# Substitutions in a nanobody directed at a RusA family endodeoxyribonuclease

The target is a RusA family crossover junction endodeoxyribonuclease from Lactobacillaceae.

Target sequence: MKLAFDIEPVQQARPRATRLGKSIRLYDPIDVKNFKLQLKYLAKAKRIKPFDDSIEVSLKFYRKVQASVSHVEHDRRVSGIHRPVVKPDVDNYVKATLDALNGIIWKDDAQIVTLHASKYYSDHPRIEMEVEVLK

Starting nanobody (VHH), numbered sequentially along the chain: EVQLAESGGGLVEPGGSLRLSCAASGRTISILAMGWGRQAPGKQRELVATIVPDGLTDYVDSVKGRFTISRDNAKNTVYLQMNSLKPEDTAVYYCNAQPLGRVSFEDRSWGQGTQVTVSS

Predicted complex (target, then binder):
Amino acid sequence: MKLAFDIEPVQQARPRATRLGKSIRLYDPIDVKNFKLQLKYLAKAKRIKPFDDSIEVSLKFYRKVQASVSHVEHDRRVSGIHRPVVKPDVDNYVKATLDALNGIIWKDDAQIVTLHASKYYSDHPRIEMEVEVLK
Amino acid sequence: EVQLAESGGGLVEPGGSLRLSCAASGRTISILAMGWGRQAPGKQRELVATIVPDGLTDYVDSVKGRFTISRDNAKNTVYLQMNSLKPEDTAVYYCNAQPLGRVSFEDRSWGQGTQVTVSS
């Protein structure tokens, strides 16, 4: 099954700490919370019955090109000649995305027995996902 | 291009209730992430509540169980029901809107604000 979500990819950042007396509370940064809320909406709108078998998941993250680059460098990035070699790390994109999709596209992340992830540039920031059942 | 007009602020005693309204124009809210933020004197503006088109919501911990965000797509309006108000809820409350797929705090459009004051 092939899916696309028209949303800017966001890394799972380290939770911010808030000090309450001697205890520390951890919470997601506001952009991460916003990303997860919106991605949950986009995923529920697909109206997919959650997968409940062993699955293989492939993720492609398309981030926008930095505004500071030349037109030539912009074209190389969008065409895929130059891939993102800067933060966010691809595993942090994966973590934020899986946290948002858990229980919506599949019942539990534990069902994912194989995971592929790639990051790209695009003028159309998005997340592409393919899910295959393994029997 | 979305214009946001807040109303419903006022002075209320602790434990009281207020309902804020946000009338949107220029764009339909059915394709937007809508929300409320607030700014107390001397503090940075913070997000309070967010609602997406199917009605999923998120709240800052300090207001959970007391505040409810809701939407009426036919009136292009978003509401914030504020119950059990406390003096620390005193702030200017701002409606905000963001196109779906944009996630940064800086990509939000904001209204002019409505004052909420909670005092004995």

All structures and binding outcomes described here are computed rather than measured.

## 1. L56M + V103M

With L56M + V103M, the predicted association with the target improves over that of the starting design. In CDR2, Leu56 lies against target Lys40 and Tyr41, and Met56 also reaches Leu37 and Lys44 on the same helix. In CDR3, Met103 keeps valine's packing against target Ile7, Val10 and Phe35 and extends it to Glu8, Asn34 and Gln38. Its backbone hydrogen bond to Glu8 remains, while that to Asn34 goes.

Binder Gln98 and Ser104 gain hydrogen bonds to target Gln38 and Lys64, respectively, and binder Arg102 and Phe105 lose backbone bonds. Long, flexible methionines probably fit these surfaces better than shorter, branched side chains, though neither substitution is isolated. This mutant becomes the parent sequence.

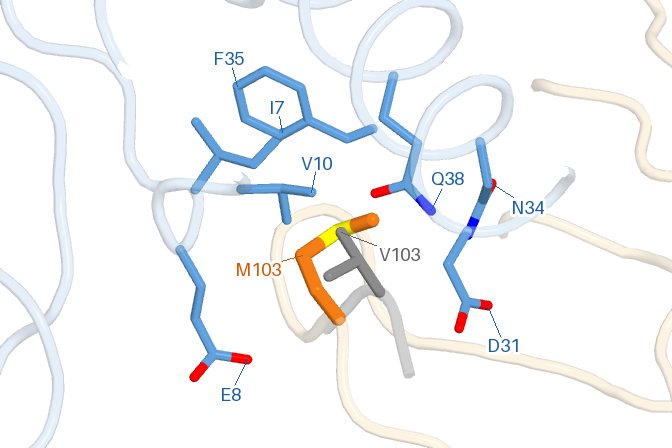
V103M is shown with the old side chain in gray, the new one in orange and target residues, including Ile7, Phe35 and Gln38, in blue. The close-ups each come from a single predicted structure, whose polar contacts are dashed; some don't hold up in repeat predictions, and the text doesn't count them.

## 2. M103Y + D107F

Applied to the parent sequence, M103Y + D107F is predicted to disfavor binding strongly. The mutant has no reliable bound structure, so its contacts are unknown. Binder Met103 sits between the target's Ile7–Glu8 loop and the helix bearing Phe35, where a rigid tyrosine ring may not fit. Removing binder Asp107 from beside the like-charged target Glu8 does not rescue the pair, which is discarded.

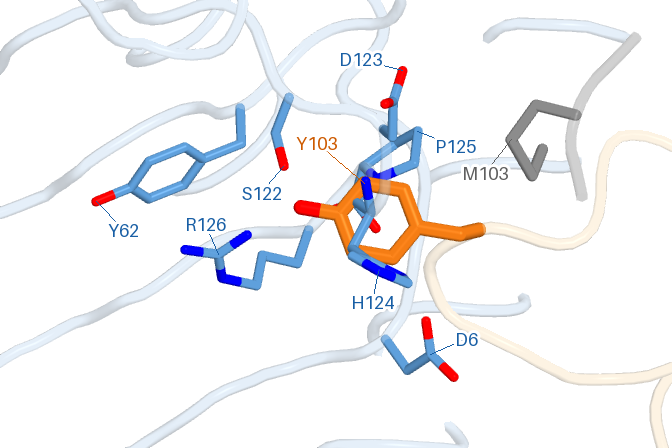
M103Y is overlaid on the parent's pose, with target residues including Asp6, Tyr62 and His124.

## 3. I31T + A33G

Compared with the parent sequence, I31T + A33G produces tighter predicted binding. Neither isoleucine nor threonine at CDR1 position 31 touches the target consistently, and Gly33 gives up alanine's contact with target Gln38. Binder Thr50, however, gains a hydrogen bond to target Asn34. Losing the methyl group may let the surfaces settle differently, but the contacts do not clearly explain the gain. Both substitutions are carried forward.

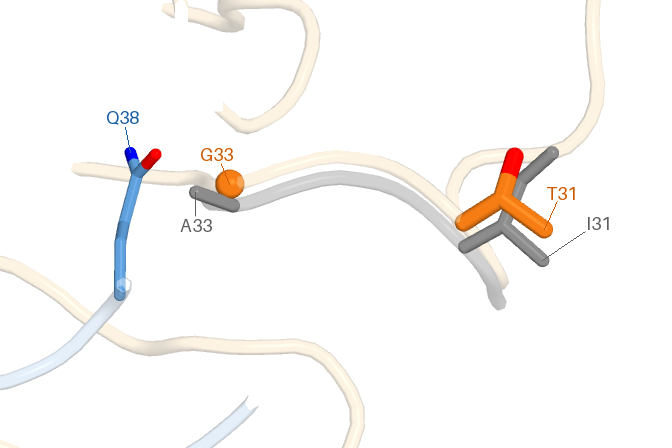
A33G and I31T are shown with target Gln38.

## 4. D54N + G101S

Engineered into the parent sequence, D54N + G101S greatly loosens predicted binding. No dependable pose emerges. In the parent, binder Asp54 rests against target Tyr41, while the backbone of binder Gly101 hydrogen-bonds to target Gln38 and to the backbone of Glu8. Glycine permits close approaches and unusual backbone angles, so even serine could disturb this CDR3 arrangement. Neither substitution is kept.

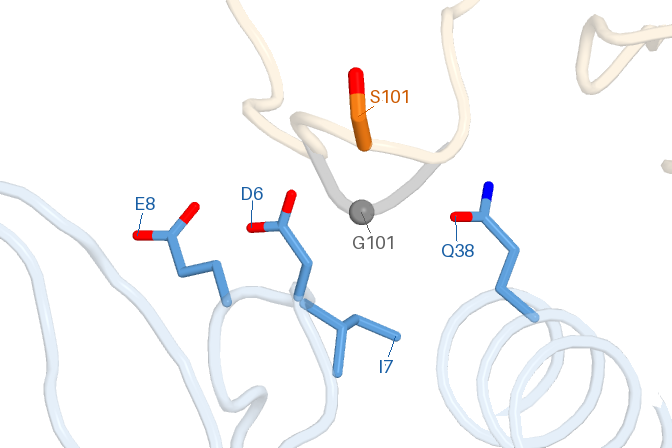
G101S is overlaid on the parent's pose beside target Asp6, Ile7, Glu8 and Gln38.

## 5. Y59L + G101D

If Y59L + G101D is introduced, binding is expected to weaken sharply. The mutant cannot be placed on the target with confidence. Binder Tyr59 only grazes target Ile30 and Lys33 in the parent, making the loss of Gly101 the likelier cause. Aspartate would bring both bulk and negative charge next to target Glu8. The parent sequence stands.

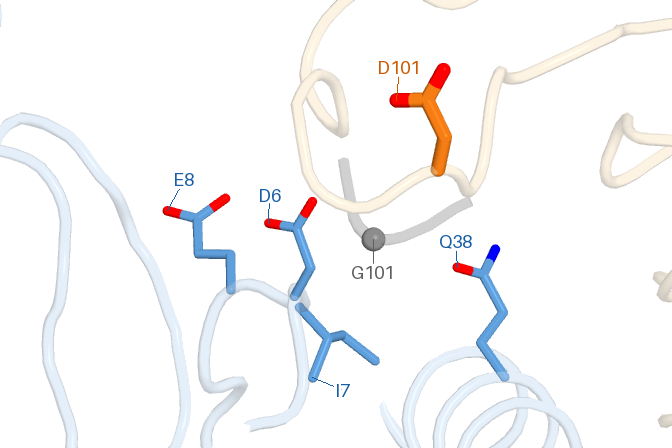
G101D is overlaid on the parent's pose beside target Asp6, Ile7, Glu8 and Gln38.

## 6. D58F + R102T

For D58F + R102T, predicted binding is far down. Phe58 lies against target Ile30 and Lys33 but cannot form aspartate's salt bridge to that lysine. Binder position 102 makes only glancing contact as either arginine or threonine. Elsewhere, binder Thr50 loses its hydrogen bond and packing with target Asn34, and binder Val52 parts from target Gln38, suggesting that the ring shifts CDR2 on the helix. The pair is dropped.

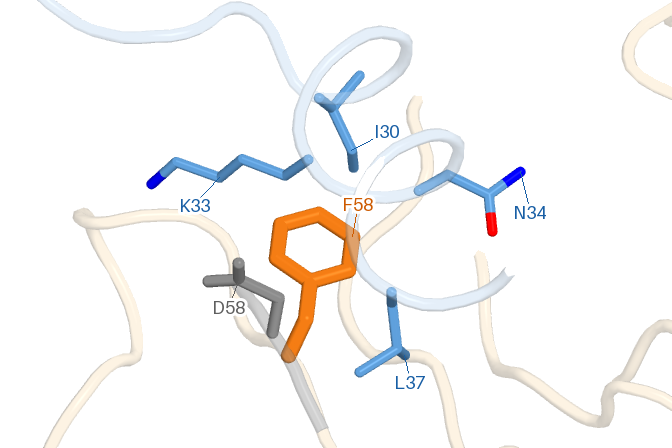
D58F is shown with target Ile30, Lys33, Asn34 and Leu37.

## 7. T50N + F105R

With T50N + F105R, the modelled association improves. Binder Phe105 has no persistent contact in the parent, whereas Arg105 forms a salt bridge with target Asp31. Asn50 still touches target Asn34 but lacks threonine's hydrogen bond. Target Lys33 loses both its salt bridge with binder Asp58 and its unfavorable closeness to binder Lys64. The new charge pair plausibly drives the gain, although the substitutions are not tested separately. Both join the parent sequence.

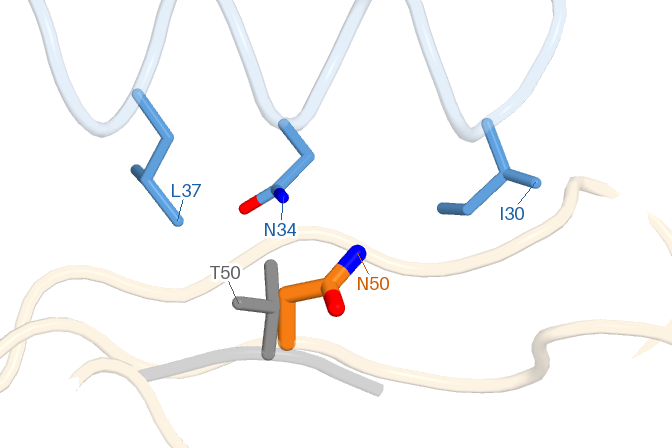
T50N is shown with target Ile30, Asn34 and Leu37.

## 8. L100F + G101S

Applied to the parent sequence, L100F + G101S strongly disfavors computed binding and leaves the pose uncertain. Binder Leu100 normally nestles against target Gln38 and Tyr41, where phenylalanine might be too bulky. However, G101S also occurs in mutant 4, which points to disruption of the glycine's backbone bonds as a shared cause. Neither change is retained.

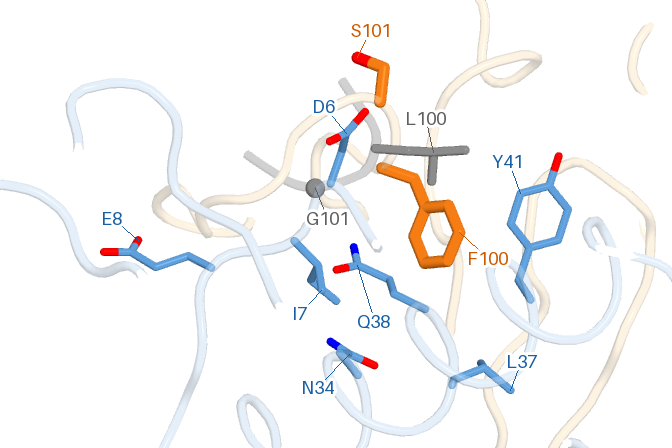
L100F and G101S are shown with target residues including Glu8, Gln38 and Tyr41.

## 9. G101Y + M103R

Compared with the parent sequence, G101Y + M103R produces much looser predicted binding, with no trustworthy complex. Both original residues make backbone hydrogen bonds to target Glu8. Tyrosine probably obstructs that close approach, while arginine would put a charge against the hydrophobic target residues Ile7 and Phe35. Either could account for the loss, and both are discarded.

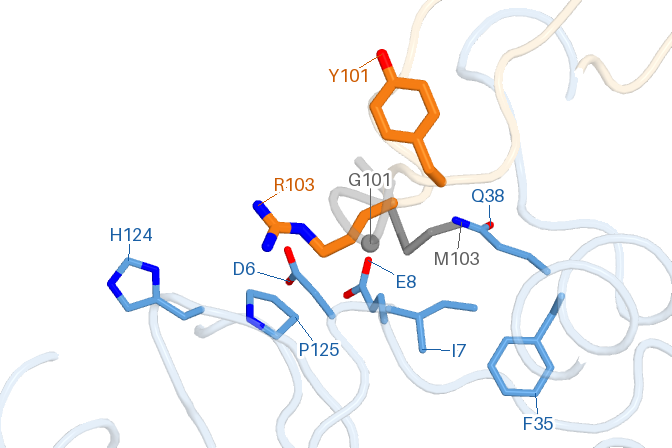
M103R and G101Y are shown with target residues including Ile7, Glu8, Phe35 and Gln38.

## 10. Q98A + L100Y

Engineered into the parent sequence, Q98A + L100Y is predicted to loosen binding severely. The bound arrangement is unresolved. Alanine cannot reproduce the hydrogen bonds from binder Gln98 to target Asn34 and Gln38, and tyrosine may crowd the spot that binder Leu100 occupies beside target Gln38 and Tyr41. These effects cannot be separated here, and the parent sequence is unchanged.

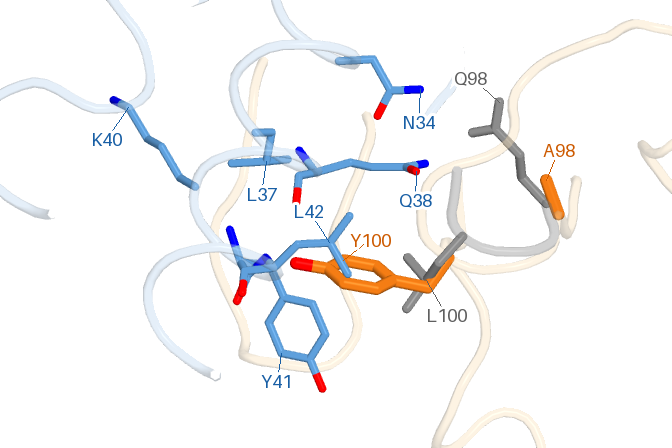
L100Y and Q98A are overlaid on the parent's pose, with target residues including Asn34, Gln38 and Tyr41.

## 11. D58L + L100V

If D58L + L100V is introduced, binding is expected to weaken greatly. Leu58 adds target Ile30 and Asn34 to aspartate's contact with Lys33, and Val100 adds target Leu42 to Gln38 and Tyr41. Yet target Lys33 loses its hydrogen bond to the backbone of binder Tyr59 and its salt bridge with binder Asp61, and binder Asn50 leaves target Asn34. As in mutant 6, a hydrophobic residue at position 58 accompanies lost polar contacts, which extra packing apparently cannot replace. The mutant is set aside.

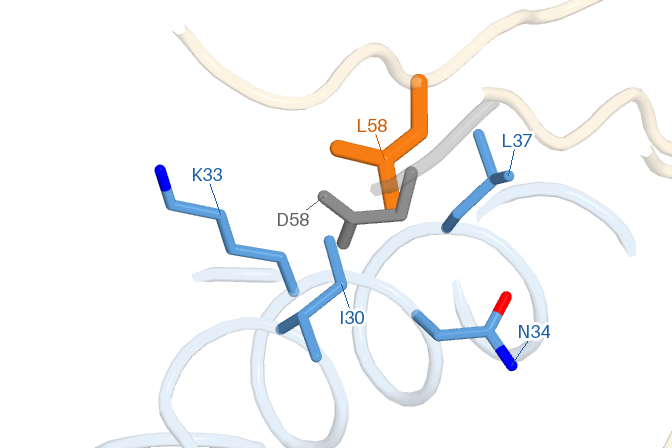
D58L is shown with target Ile30, Lys33, Asn34 and Leu37.

## 12. N50L + Q98L

For N50L + Q98L, predicted binding is essentially flat. Leu50 reaches target Ile30 and Lys33 as well as Asn34, while Leu98 forfeits glutamine's hydrogen bonds and merely brushes target Asn34 and Gln38. Target Lys33 trades its bonds to binder Tyr59 and Asp61 for a salt bridge with binder Asp58, again approaching binder Lys64. Binder Val60 gains contact with target Ile30, and binder Met56 loses target Leu37.

Gains and losses appear to cancel. The Gln98 hydrogen bonds seem dispensable here, which casts more suspicion on Tyr100 in mutant 10. The parent sequence is retained.

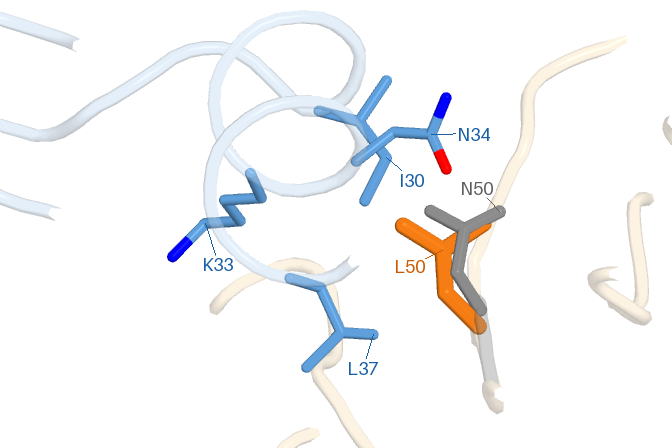
N50L is shown with target Ile30, Lys33, Asn34 and Leu37.

## 13. P53R + G101Y

With P53R + G101Y, the predicted association deteriorates sharply, and no convincing pose is found. Binder Pro53 contacts target Tyr41 in the parent and may help shape CDR2, so its loss could contribute. Still, replacing Gly101 has now given this result alongside several different substitutions, implying little tolerance for a side chain there. Neither change is adopted.

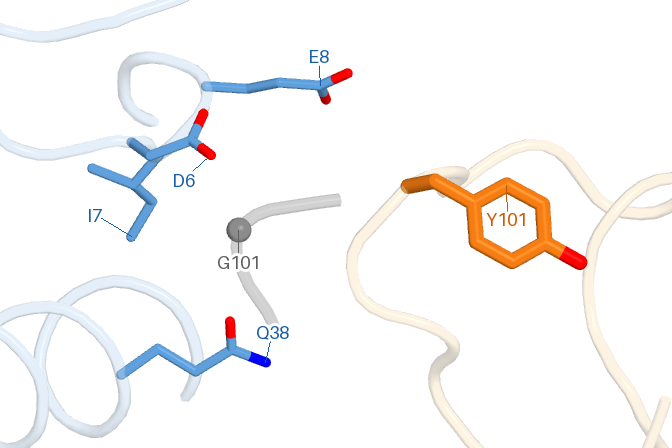
G101Y is overlaid on the parent's pose beside target Asp6, Ile7, Glu8 and Gln38.

## 14. N50T + M103V

Applied to the parent sequence, N50T + M103V strongly disfavors predicted binding. Both substitutions restore starting residues. Thr50 regains its hydrogen bond to target Asn34. Val103 touches target Ile7, Val10 and Phe35 but lacks methionine's reach to Asn34 and Gln38, and the backbone bond to Glu8 disappears.

Target Lys33 switches partners as in mutant 12, and binder Arg108 gains a salt bridge with target Asp31. Since threonine is accommodated in earlier parents, the shorter side chain at 103 is the likelier liability. The reversions are rejected.

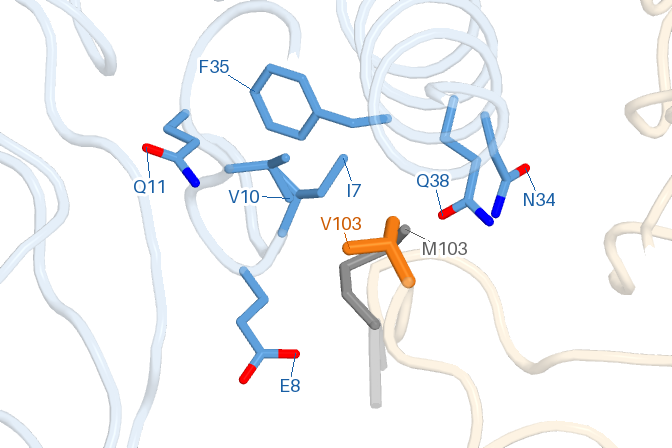
M103V is shown with target residues including Ile7, Glu8, Val10 and Phe35.

## 15. Y59F + L100M

Compared with the parent sequence, Y59F + L100M produces roughly equivalent predicted binding. Phe59 preserves the hydrogen bond to target Lys33, which uses the binder's backbone and needs no hydroxyl. Met100 meets target Gln38 and Tyr41 just as leucine does, consistent with their similar size and nonpolar character. The parent sequence stays in place.

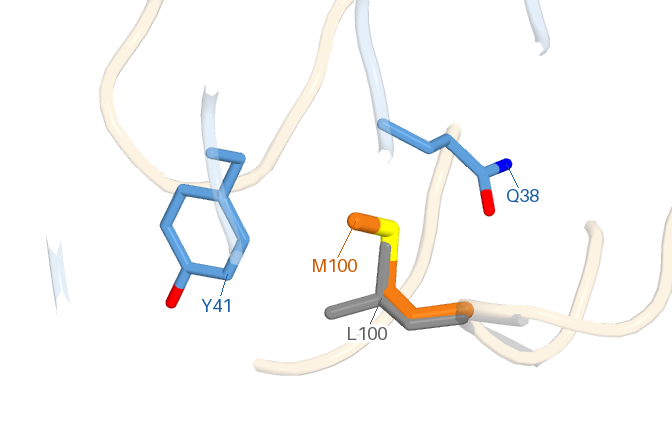
L100M is shown with target Gln38 and Tyr41.

## Final design and target preferences

The best design is mutant 7, which carries I31T + A33G + T50N + L56M + V103M + F105R and is predicted to bind far better than the starting nanobody, through a confidently modelled interface.

Final sequence: EVQLAESGGGLVEPGGSLRLSCAASGRTISTLGMGWGRQAPGKQRELVANIVPDGMTDYVDSVKGRFTISRDNAKNTVYLQMNSLKPEDTAVYYCNAQPLGRMSREDRSWGQGTQVTVSS

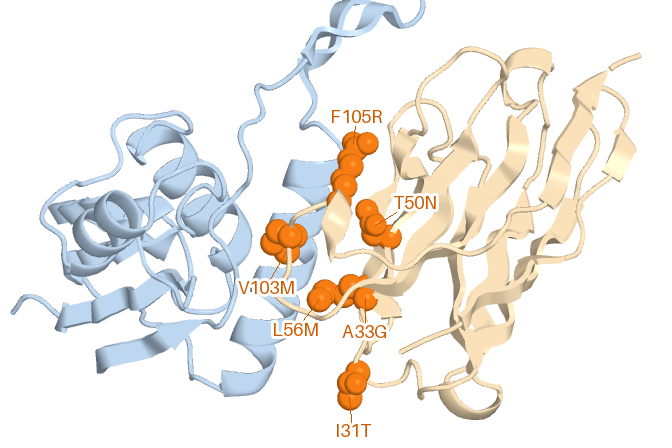
The whole final complex is shown with the target in pale blue, the binder in pale orange and side chains that differ from the start as orange spheres.

The predictions favor a binder that covers the target helix from Ile30 to Lys44 while CDR3 makes backbone hydrogen bonds to the loop at Glu8. In CDR3, this means glycine at 101, methionine at 103 to span loop and helix, leucine or methionine at 100, and arginine at 105 opposite target Asp31. In CDR2, Val52, Pro53, Asp54 and Met56 gather around target Tyr41, while binder Asp58, the backbone at 59 and framework Asp61 give target Lys33 polar surroundings. Binder Asn50 and Gln98 meet target Asn34 but tolerate joint replacement by leucine.

The predictions argue against any side chain at binder position 101, aromatic rings at 100, tyrosine, arginine or a return to valine at 103, and hydrophobic residues at 58. Because every mutant carries two substitutions, these preferences for individual positions remain inferences, with Gly101 the best supported.